The target is NapD, a small bacterial chaperone involved in the maturation of periplasmic nitrate reductase.

Target sequence: MNIAGVIVHASPRYKTQVRESLQTLQGVEVHFETPDGRFIVTIEEEEQAIVADTIMNLHKLDGVLSAAMVYQHSEPDEEVENEK

The site covers one edge and one face of NapD's β-sheet. The edge strand, running through L65 to H73, offers backbone hydrogen bonds, with the helix residue H59 alongside. The face carries I7, I40, V70 and Y71, bordered by the charged R38, E44 and E75.

Starting binder, an 86-residue minibinder: SSSSKYFEIYVVDENGKLKLRITFFVNEDVEISEKEIIKDAIEHLKIVKSIYERRLKKVDGKSRKKIMKRIEYIDETLEILEKQLQ

Predicted starting complex, target first:
Amino acid sequence: MNIAGVIVHASPRYKTQVRESLQTLQGVEVHFETPDGRFIVTIEEEEQAIVADTIMNLHKLDGVLSAAMVYQHSEPDEEVENEK
Amino acid sequence: SSSSKYFEIYVVDENGKLKLRITFFVNEDVEISEKEIIKDAIEHLKIVKSIYERRLKKVDGKSRKKIMKRIEYIDETLEILEKQLQ
């Protein structure tokens, strides 16, 4: 499981459209939104390549000015650890 | 070619080992300074940490342990980033 923290900055006119777009994306969770159009987002995916693709798709959304991955973390599956 | 739409910041320790990589994607011809990106990253991580701390009060078991590890990673990352601004 790979977790990425992402800042999505939307144009103020497009804030509602961007929020709705972010909520439709699988693996993406919107945690907080600022009055100036920044969205605090996490991306959780099984593969790091999918996380990278998701970030690239985030910045291409209509109304998005930038997307920045500010941290990345890999977590092991705890259920698998018990056998080894 | 595609690199004109993104850039990376590499943060290394005093021995030169890579500690953190920040990847930033911008749309169109936006000019961004490294210091502004680092300041934005610090602000973002502080907000995310605060959110996780509130969630920690509402979860238990595996979810609590998972959130605690995320907070620890955020704190380590914040320390690295704040040193870059000095």

The binder's second strand pairs with the target's edge strand, its first helix lies across the sheet, and its second helix reaches toward target H73 and E75. All structures and binding effects described here are computed, not measured. Each mutant is made from the working design, meaning the best one so far, and every change is in the binder.

The first mutant combines F25→Y, N27→L and R70→K, and next to the starting design it is predicted to bind worse. Binder F25 originally rests against target I55, M56 and H59, binder N27 hydrogen-bonds to the target backbone at H59 and V64, and binder R70 forms salt bridges with target E44 and E75. Leucine cannot make asparagine's side-chain hydrogen bonds, which may contribute, but the mutant has no reliable pose to check.

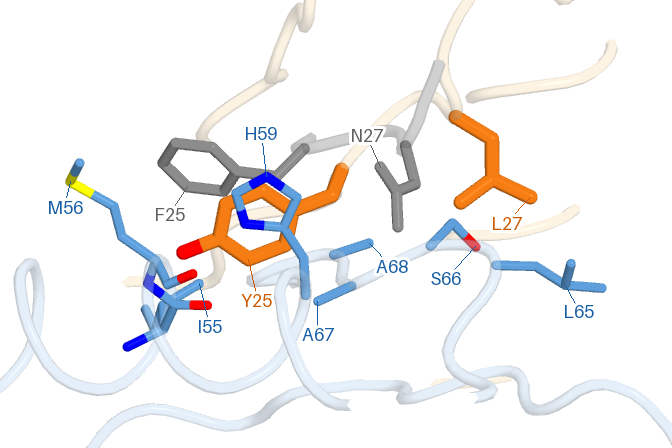
F25→Y and N27→L laid onto the earlier pose near target I55, M56, H59 and L65, with old side chains gray, new ones orange and target residues blue. Here and below, any dashes link polar atoms that lie close in one sampled model; only those that persist from model to model count as bonds in the text.

Between the working design and a mutant with I51→R and R70→T, neither is clearly the better predicted binder. Binder T70 gives up both salt bridges and only grazes target H73. Meanwhile binder R51 leaves target H31 to pair with target E29, which binder R55 releases. Gains and losses may cancel, and neither change is kept.

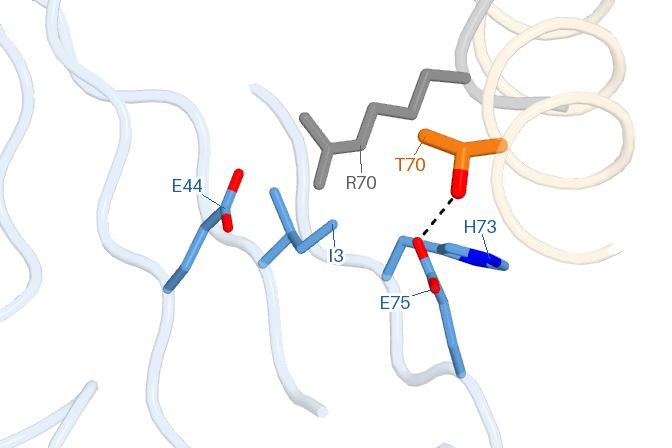
R70→T with target I3, E44, H73 and E75.

Placing A41→L and K65→R in the working design seems unfavorable to modelled binding. Binder A41 sits directly against target V70, while binder K65 has no consistent contact. Leucine could be too large for that space, though no trustworthy pose emerges to show it.

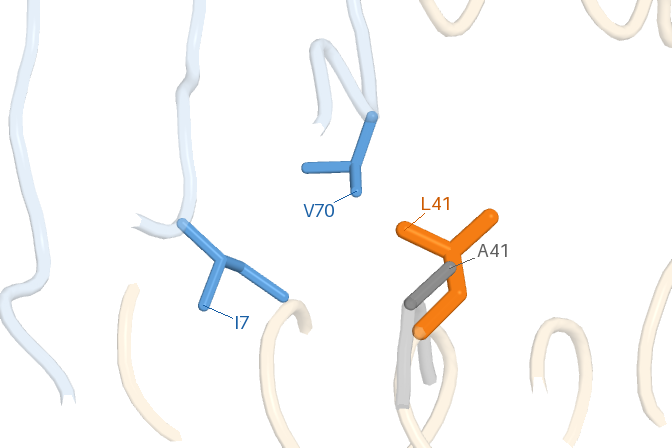
A41→L laid onto the earlier pose, beside target I7 and V70.

Try I47→N, Y52→W and K66→E, and predicted binding drops. Before the changes, binder I47 lies against target F32 and I40, binder Y52 brushes target T42 and Y71, and binder K66 touches target E75. The mutant cannot be placed with confidence. A polar amide on a hydrophobic patch, a larger ring and an acid beside another acid are all possible causes.

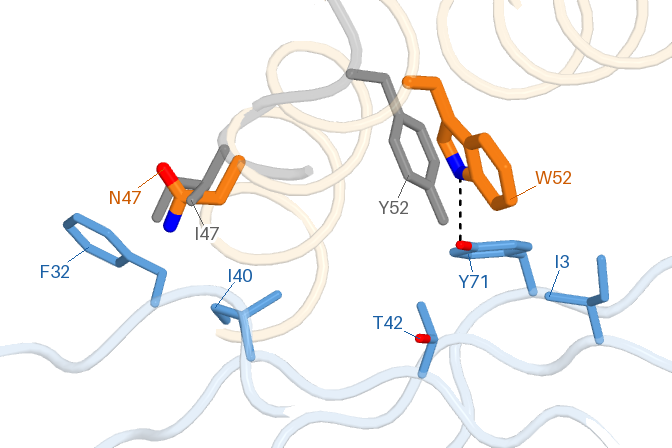
Y52→W and I47→N with target F32, I40, T42 and Y71.

Introduce Y73→L alone and you get a decline in computed binding. The binder's tyrosine lies along target Y71, Q72 and H73 and hydrogen-bonds to the Q72 backbone. Leucine has neither the ring nor the hydroxyl, so it probably cannot support this arrangement, although its own pose is uncertain.

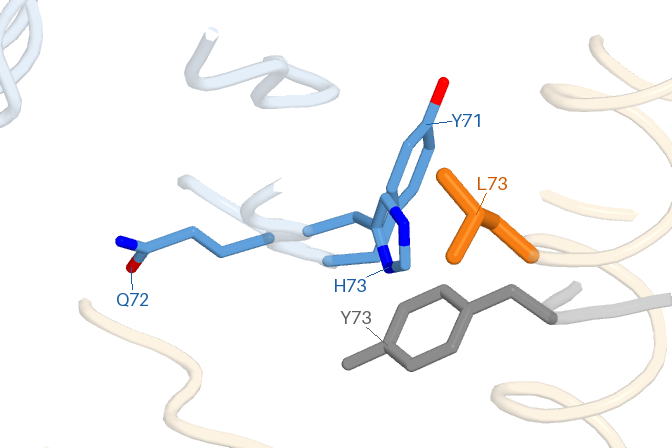
Y73→L with target Y71, Q72 and H73.

For A41→G, L45→F and K62→F, the predicted effect is unfavorable. Binder A41 and L45 cover target V70 and Y71 respectively, while binder K62 hardly reaches target E78. Glycine may loosen the helix and phenylalanine may crowd the sheet, but there is no dependable pose, and the three changes cannot be separated.

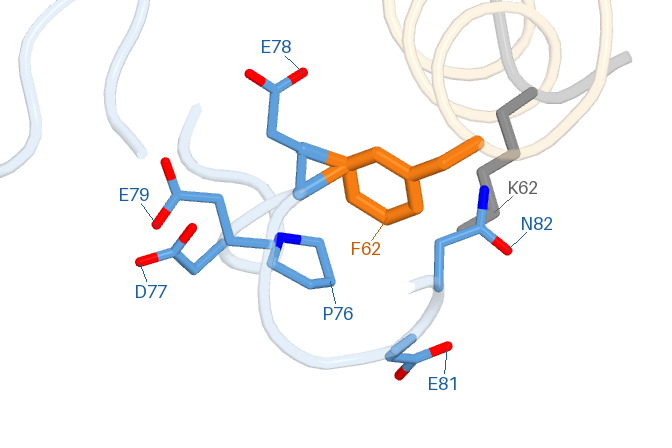
K62→F near target P76, D77, E78 and E79.

Next to the working design, still the starting sequence, the H44→A mutant is predicted to bind far better. Binder H44 contacts target G5, I7, I40 and V70 and hydrogen-bonds to the backbone of target V6, whereas alanine only skims I40 and V70. The pose shifts: binder D40 reaches target I7, binder I47 reaches target H31, and binder R55 switches from target E29 to E44. Binder E43 loses its salt bridge to target R38, and binder R70 leaves target I3.

A likely reading is that the bulky, polar histidine keeps the helix from settling onto a hydrophobic face. A residue can touch many neighbors and still fit poorly. H44→A is carried forward.

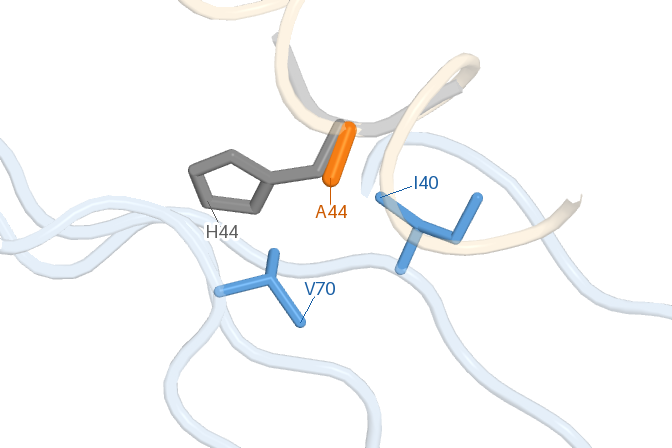
H44→A with target I40 and V70, the old binder laid onto the new pose.

Of the new working design and its mutant with N27→V and R70→V, the better predicted binder is the working design. There, binder N27 hydrogen-bonds to the target backbone at H59, V64 and L65, and binder R70 to that of target M1. Neither valine keeps a steady contact, and the binder adopts a different pose, suggesting that one or both polar residues help position it.

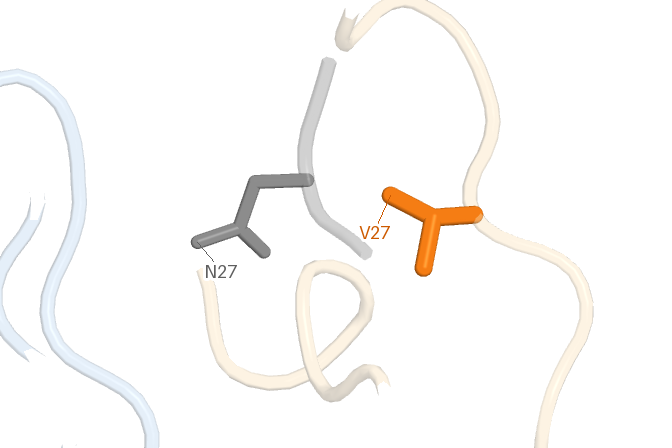
N27→V, the old binder laid onto the new pose, with no target residue near enough to draw.

K66→F seems inconsequential for predicted binding. The binder's lysine has no stable partner in the working design, and phenylalanine picks up a contact with target E78. A ring against an acidic tail presumably offers little, and the lysine stays.

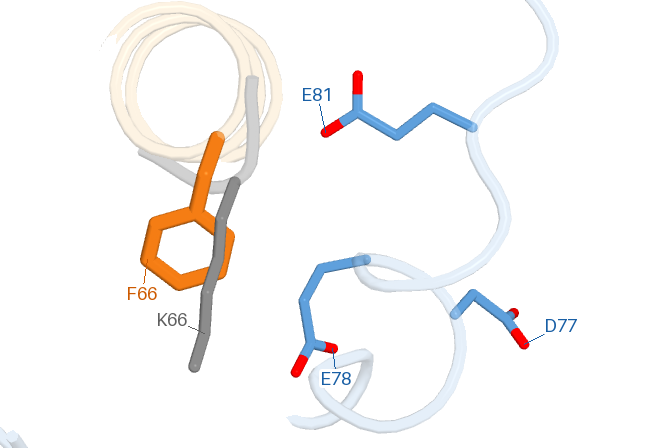
K66→F with target D77, E78 and E81.

Try F24→I with Y73→V, and modelled binding rises. Binder I24 rests on target A68 just as phenylalanine does, and binder position 73, in the shifted pose, has no steady contact before or after. The gains appear elsewhere: binder Y52 hydrogen-bonds to target Y71, and binder R70 lies against target H73 and hydrogen-bonds to it. Isoleucine may suit the strand, or valine may give its neighbors room. Both changes are kept.

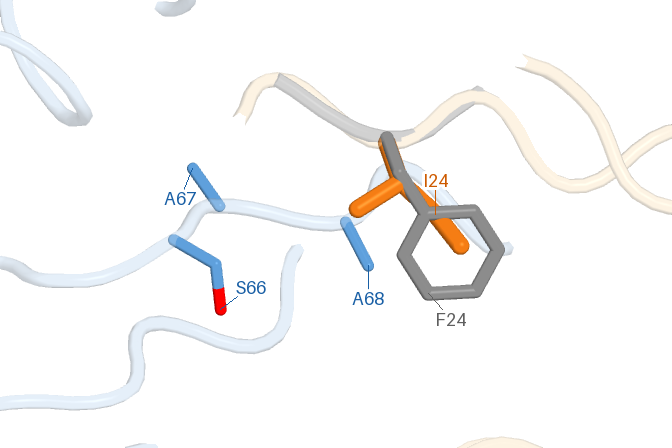
F24→I with target S66, A67 and A68.

Introduce L20→F, F25→L and E28→M, and you get a steep decline in predicted binding. Binder F20 spreads over target V70, Y71 and Q72, binder L25 keeps target H59 but loses I55 and M56, and binder M28 has no regular partner. The pose shifts, adding backbone pairing from binder K19 and R21 to target H73 and Y71, while binder A41, L45 and V48 come off target V70 and Y71. The longer strand pairing apparently does not repay the lost helix packing.

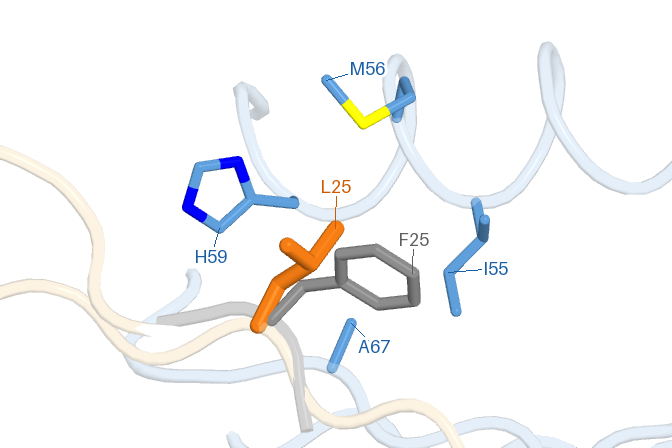
F25→L with target I55, M56, H59 and A67.

For F25→L, V26→T and V48→T, the computed effect is strongly unfavorable. Binder L25 loses target I55 but keeps its backbone bond to target A67, and binder T26 settles against target S66. Binder V48 lies against target Y71, whereas T48 merely grazes target G5. Threonine is about the size of valine, so its hydroxyl in a hydrophobic contact is a plausible culprit, though this mutant does not isolate it.

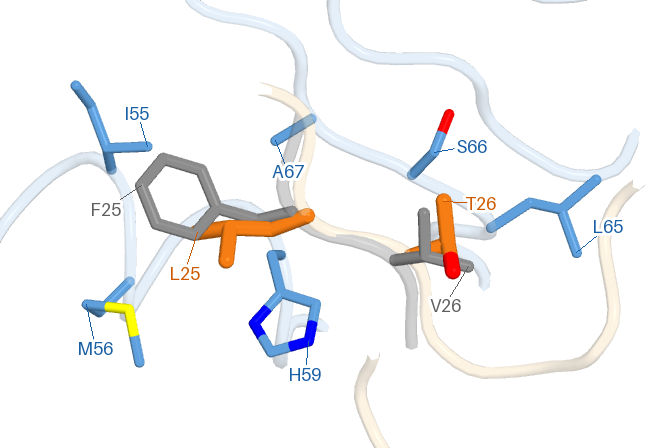
F25→L and V26→T with target I55, M56, H59 and S66.

Next to the working design, the mutant with E28→K and V30→E is expected to bind about equally well. Both are binder loop positions near target L65. Position 28 loses a faint contact with it, and position 30 still touches it as glutamate. The loop appears tolerant of these charges, and neither change is adopted.

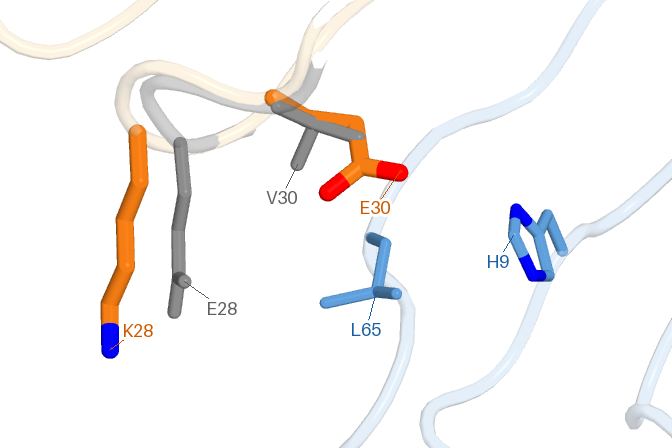
V30→E and E28→K with target H9 and L65.

Between the working design and a mutant with I37→Q and R70→A, the working design is by far the better predicted binder. Binder Q37 loses light contacts with target I7 and A68, and binder A70 loses the hydrogen bond to target H73 and the salt bridge to target E75. The pose shifts, and binder L45, V48 and Y52 lose their interactions with target Y71, despite new contacts from binder K17, L18 and L20. The arginine may anchor this end, but the glutamine could matter too, and an earlier mutant lacking R70 holds level in the starting background.

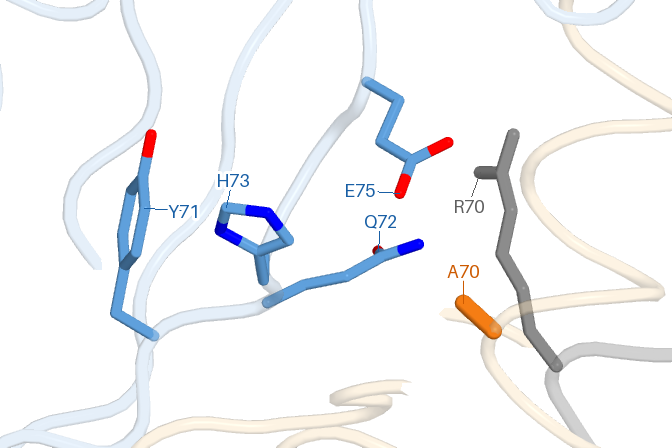
R70→A with target Y71, Q72, H73 and E75.

Placing F25→L and V26→A in the working design seems favorable to modelled binding. Binder L25 again loses target I55 while keeping M56, H59 and the backbone bond to A67. Binder A26 sits against target S66, and binder N27 trades its hydrogen bond to target V64 for packing against target L65. The small alanine may let the strand seat more closely. Both changes are kept, and the result suggests that the two earlier losses involving F25→L owe more to the accompanying changes.

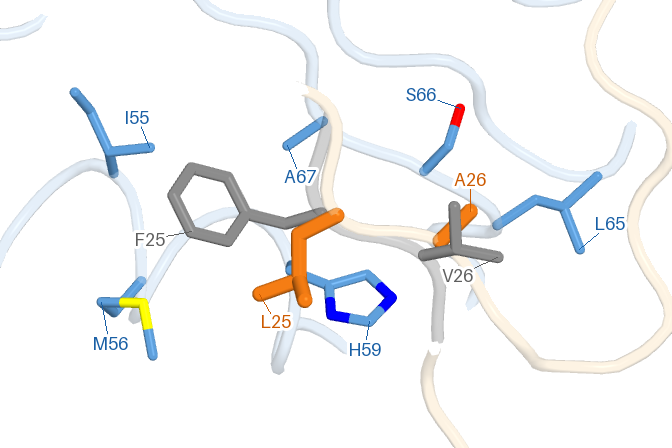
F25→L and V26→A with target M56, H59, L65 and S66.

Try L25→S, E36→Q and I67→L, and predicted binding rises. Binder S25 gives up target M56 but gains a hydrogen bond to target H59, with the strand pairing intact. Binder Q36 lies against target R38, which the glutamate only brushes, and binder position 67 has no steady target contact either way. All three are carried forward with no way to divide the credit, but position 25 evidently need not be large or hydrophobic.

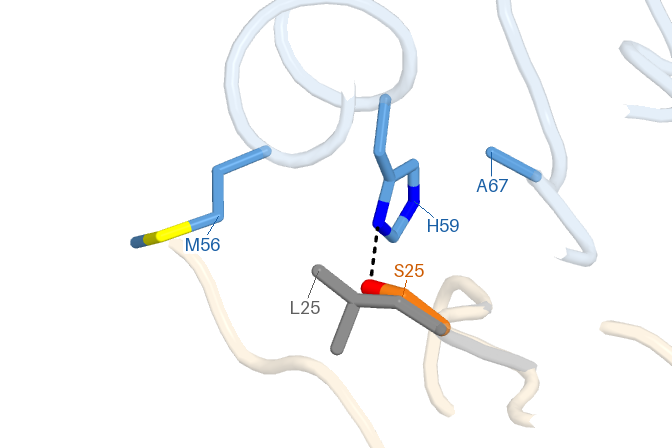
L25→S with target M56, H59 and A67.

Introduce Y52→Q and R55→P, and you get a decline in computed binding. Binder Q52 still hydrogen-bonds to target Y71 but lacks the ring's packing, and binder P55 loses the salt bridge to target E44. Proline is also likely to disturb the helix. Binder I51 moves from target H31 to T42, and even the distant bond from binder S25 to target H59 disappears. The working design stays.

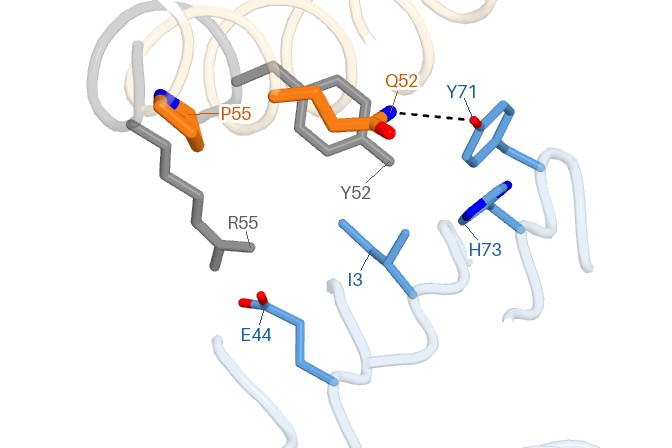
Y52→Q and R55→P with target I3, E44, Y71 and H73.

For I24→M, the predicted effect is roughly neutral. Methionine covers target A68 as isoleucine does, although binder L20 loses its contact with target V70. The position seems to accept more than one hydrophobic shape, and isoleucine is retained.

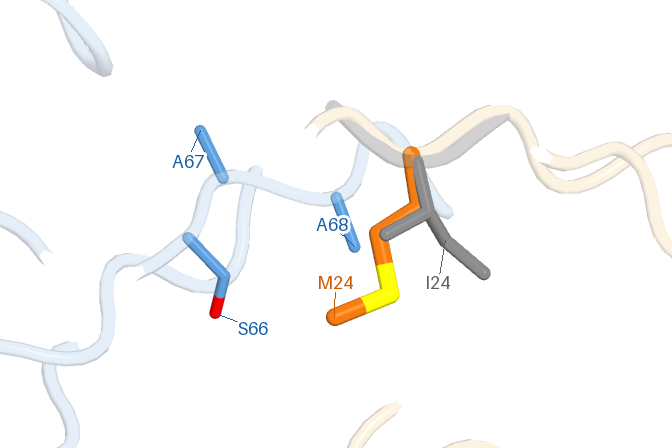
I24→M with target S66, A67 and A68.

The best design overall carries F24→I, F25→S, V26→A, E36→Q, H44→A, I67→L and Y73→V. It is predicted to bind far better than the start, and its interface is modelled with confidence.

Final sequence: SSSSKYFEIYVVDENGKLKLRITISANEDVEISEKQIIKDAIEALKIVKSIYERRLKKVDGKSRKKLMKRIEVIDETLEILEKQLQ

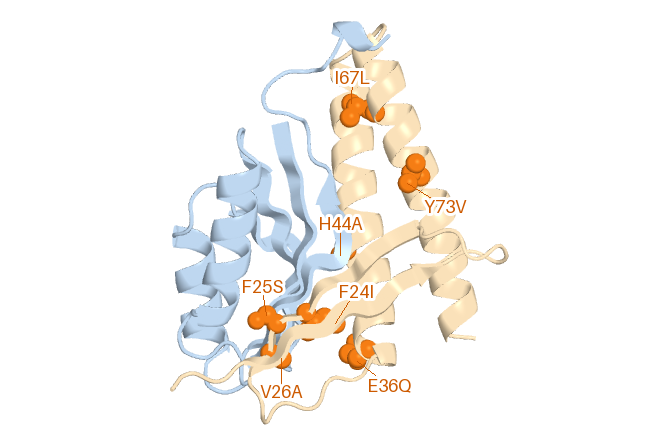
The whole final complex, with the target pale blue, the binder pale orange and side chains that differ from the start as orange spheres.

Against NapD, the predictions favor a binder strand that extends the sheet, with positions 23, 25 and 27 pairing with the backbone of target M69, A67 and L65. Along it they favor an aliphatic residue at binder 24 over target A68, a small one at binder 26, and binder S25 and N27 as hydrogen-bond partners for target H59. Most of these preferences come from grouped changes.

On the sheet face, the clearest single lesson is alanine in place of histidine at binder 44. Around it, the favored helix has a small A41 over target V70, a hydrophobic I47 over target I40, and L45, V48 and an aromatic Y52 gathered on target Y71. At the rim, binder Q36 and D40 meet target R38, binder R55 pairs with target E44, and binder R70 engages target H73 and E75.

The predictions argue against bulk at binder 41 or 44, polar replacements at 47 or 48, and glycine or proline in the contacting helix. They also disfavor hydrophobic replacements for binder N27, and extra strand contacts that come at the cost of the helix's hold on target Y71.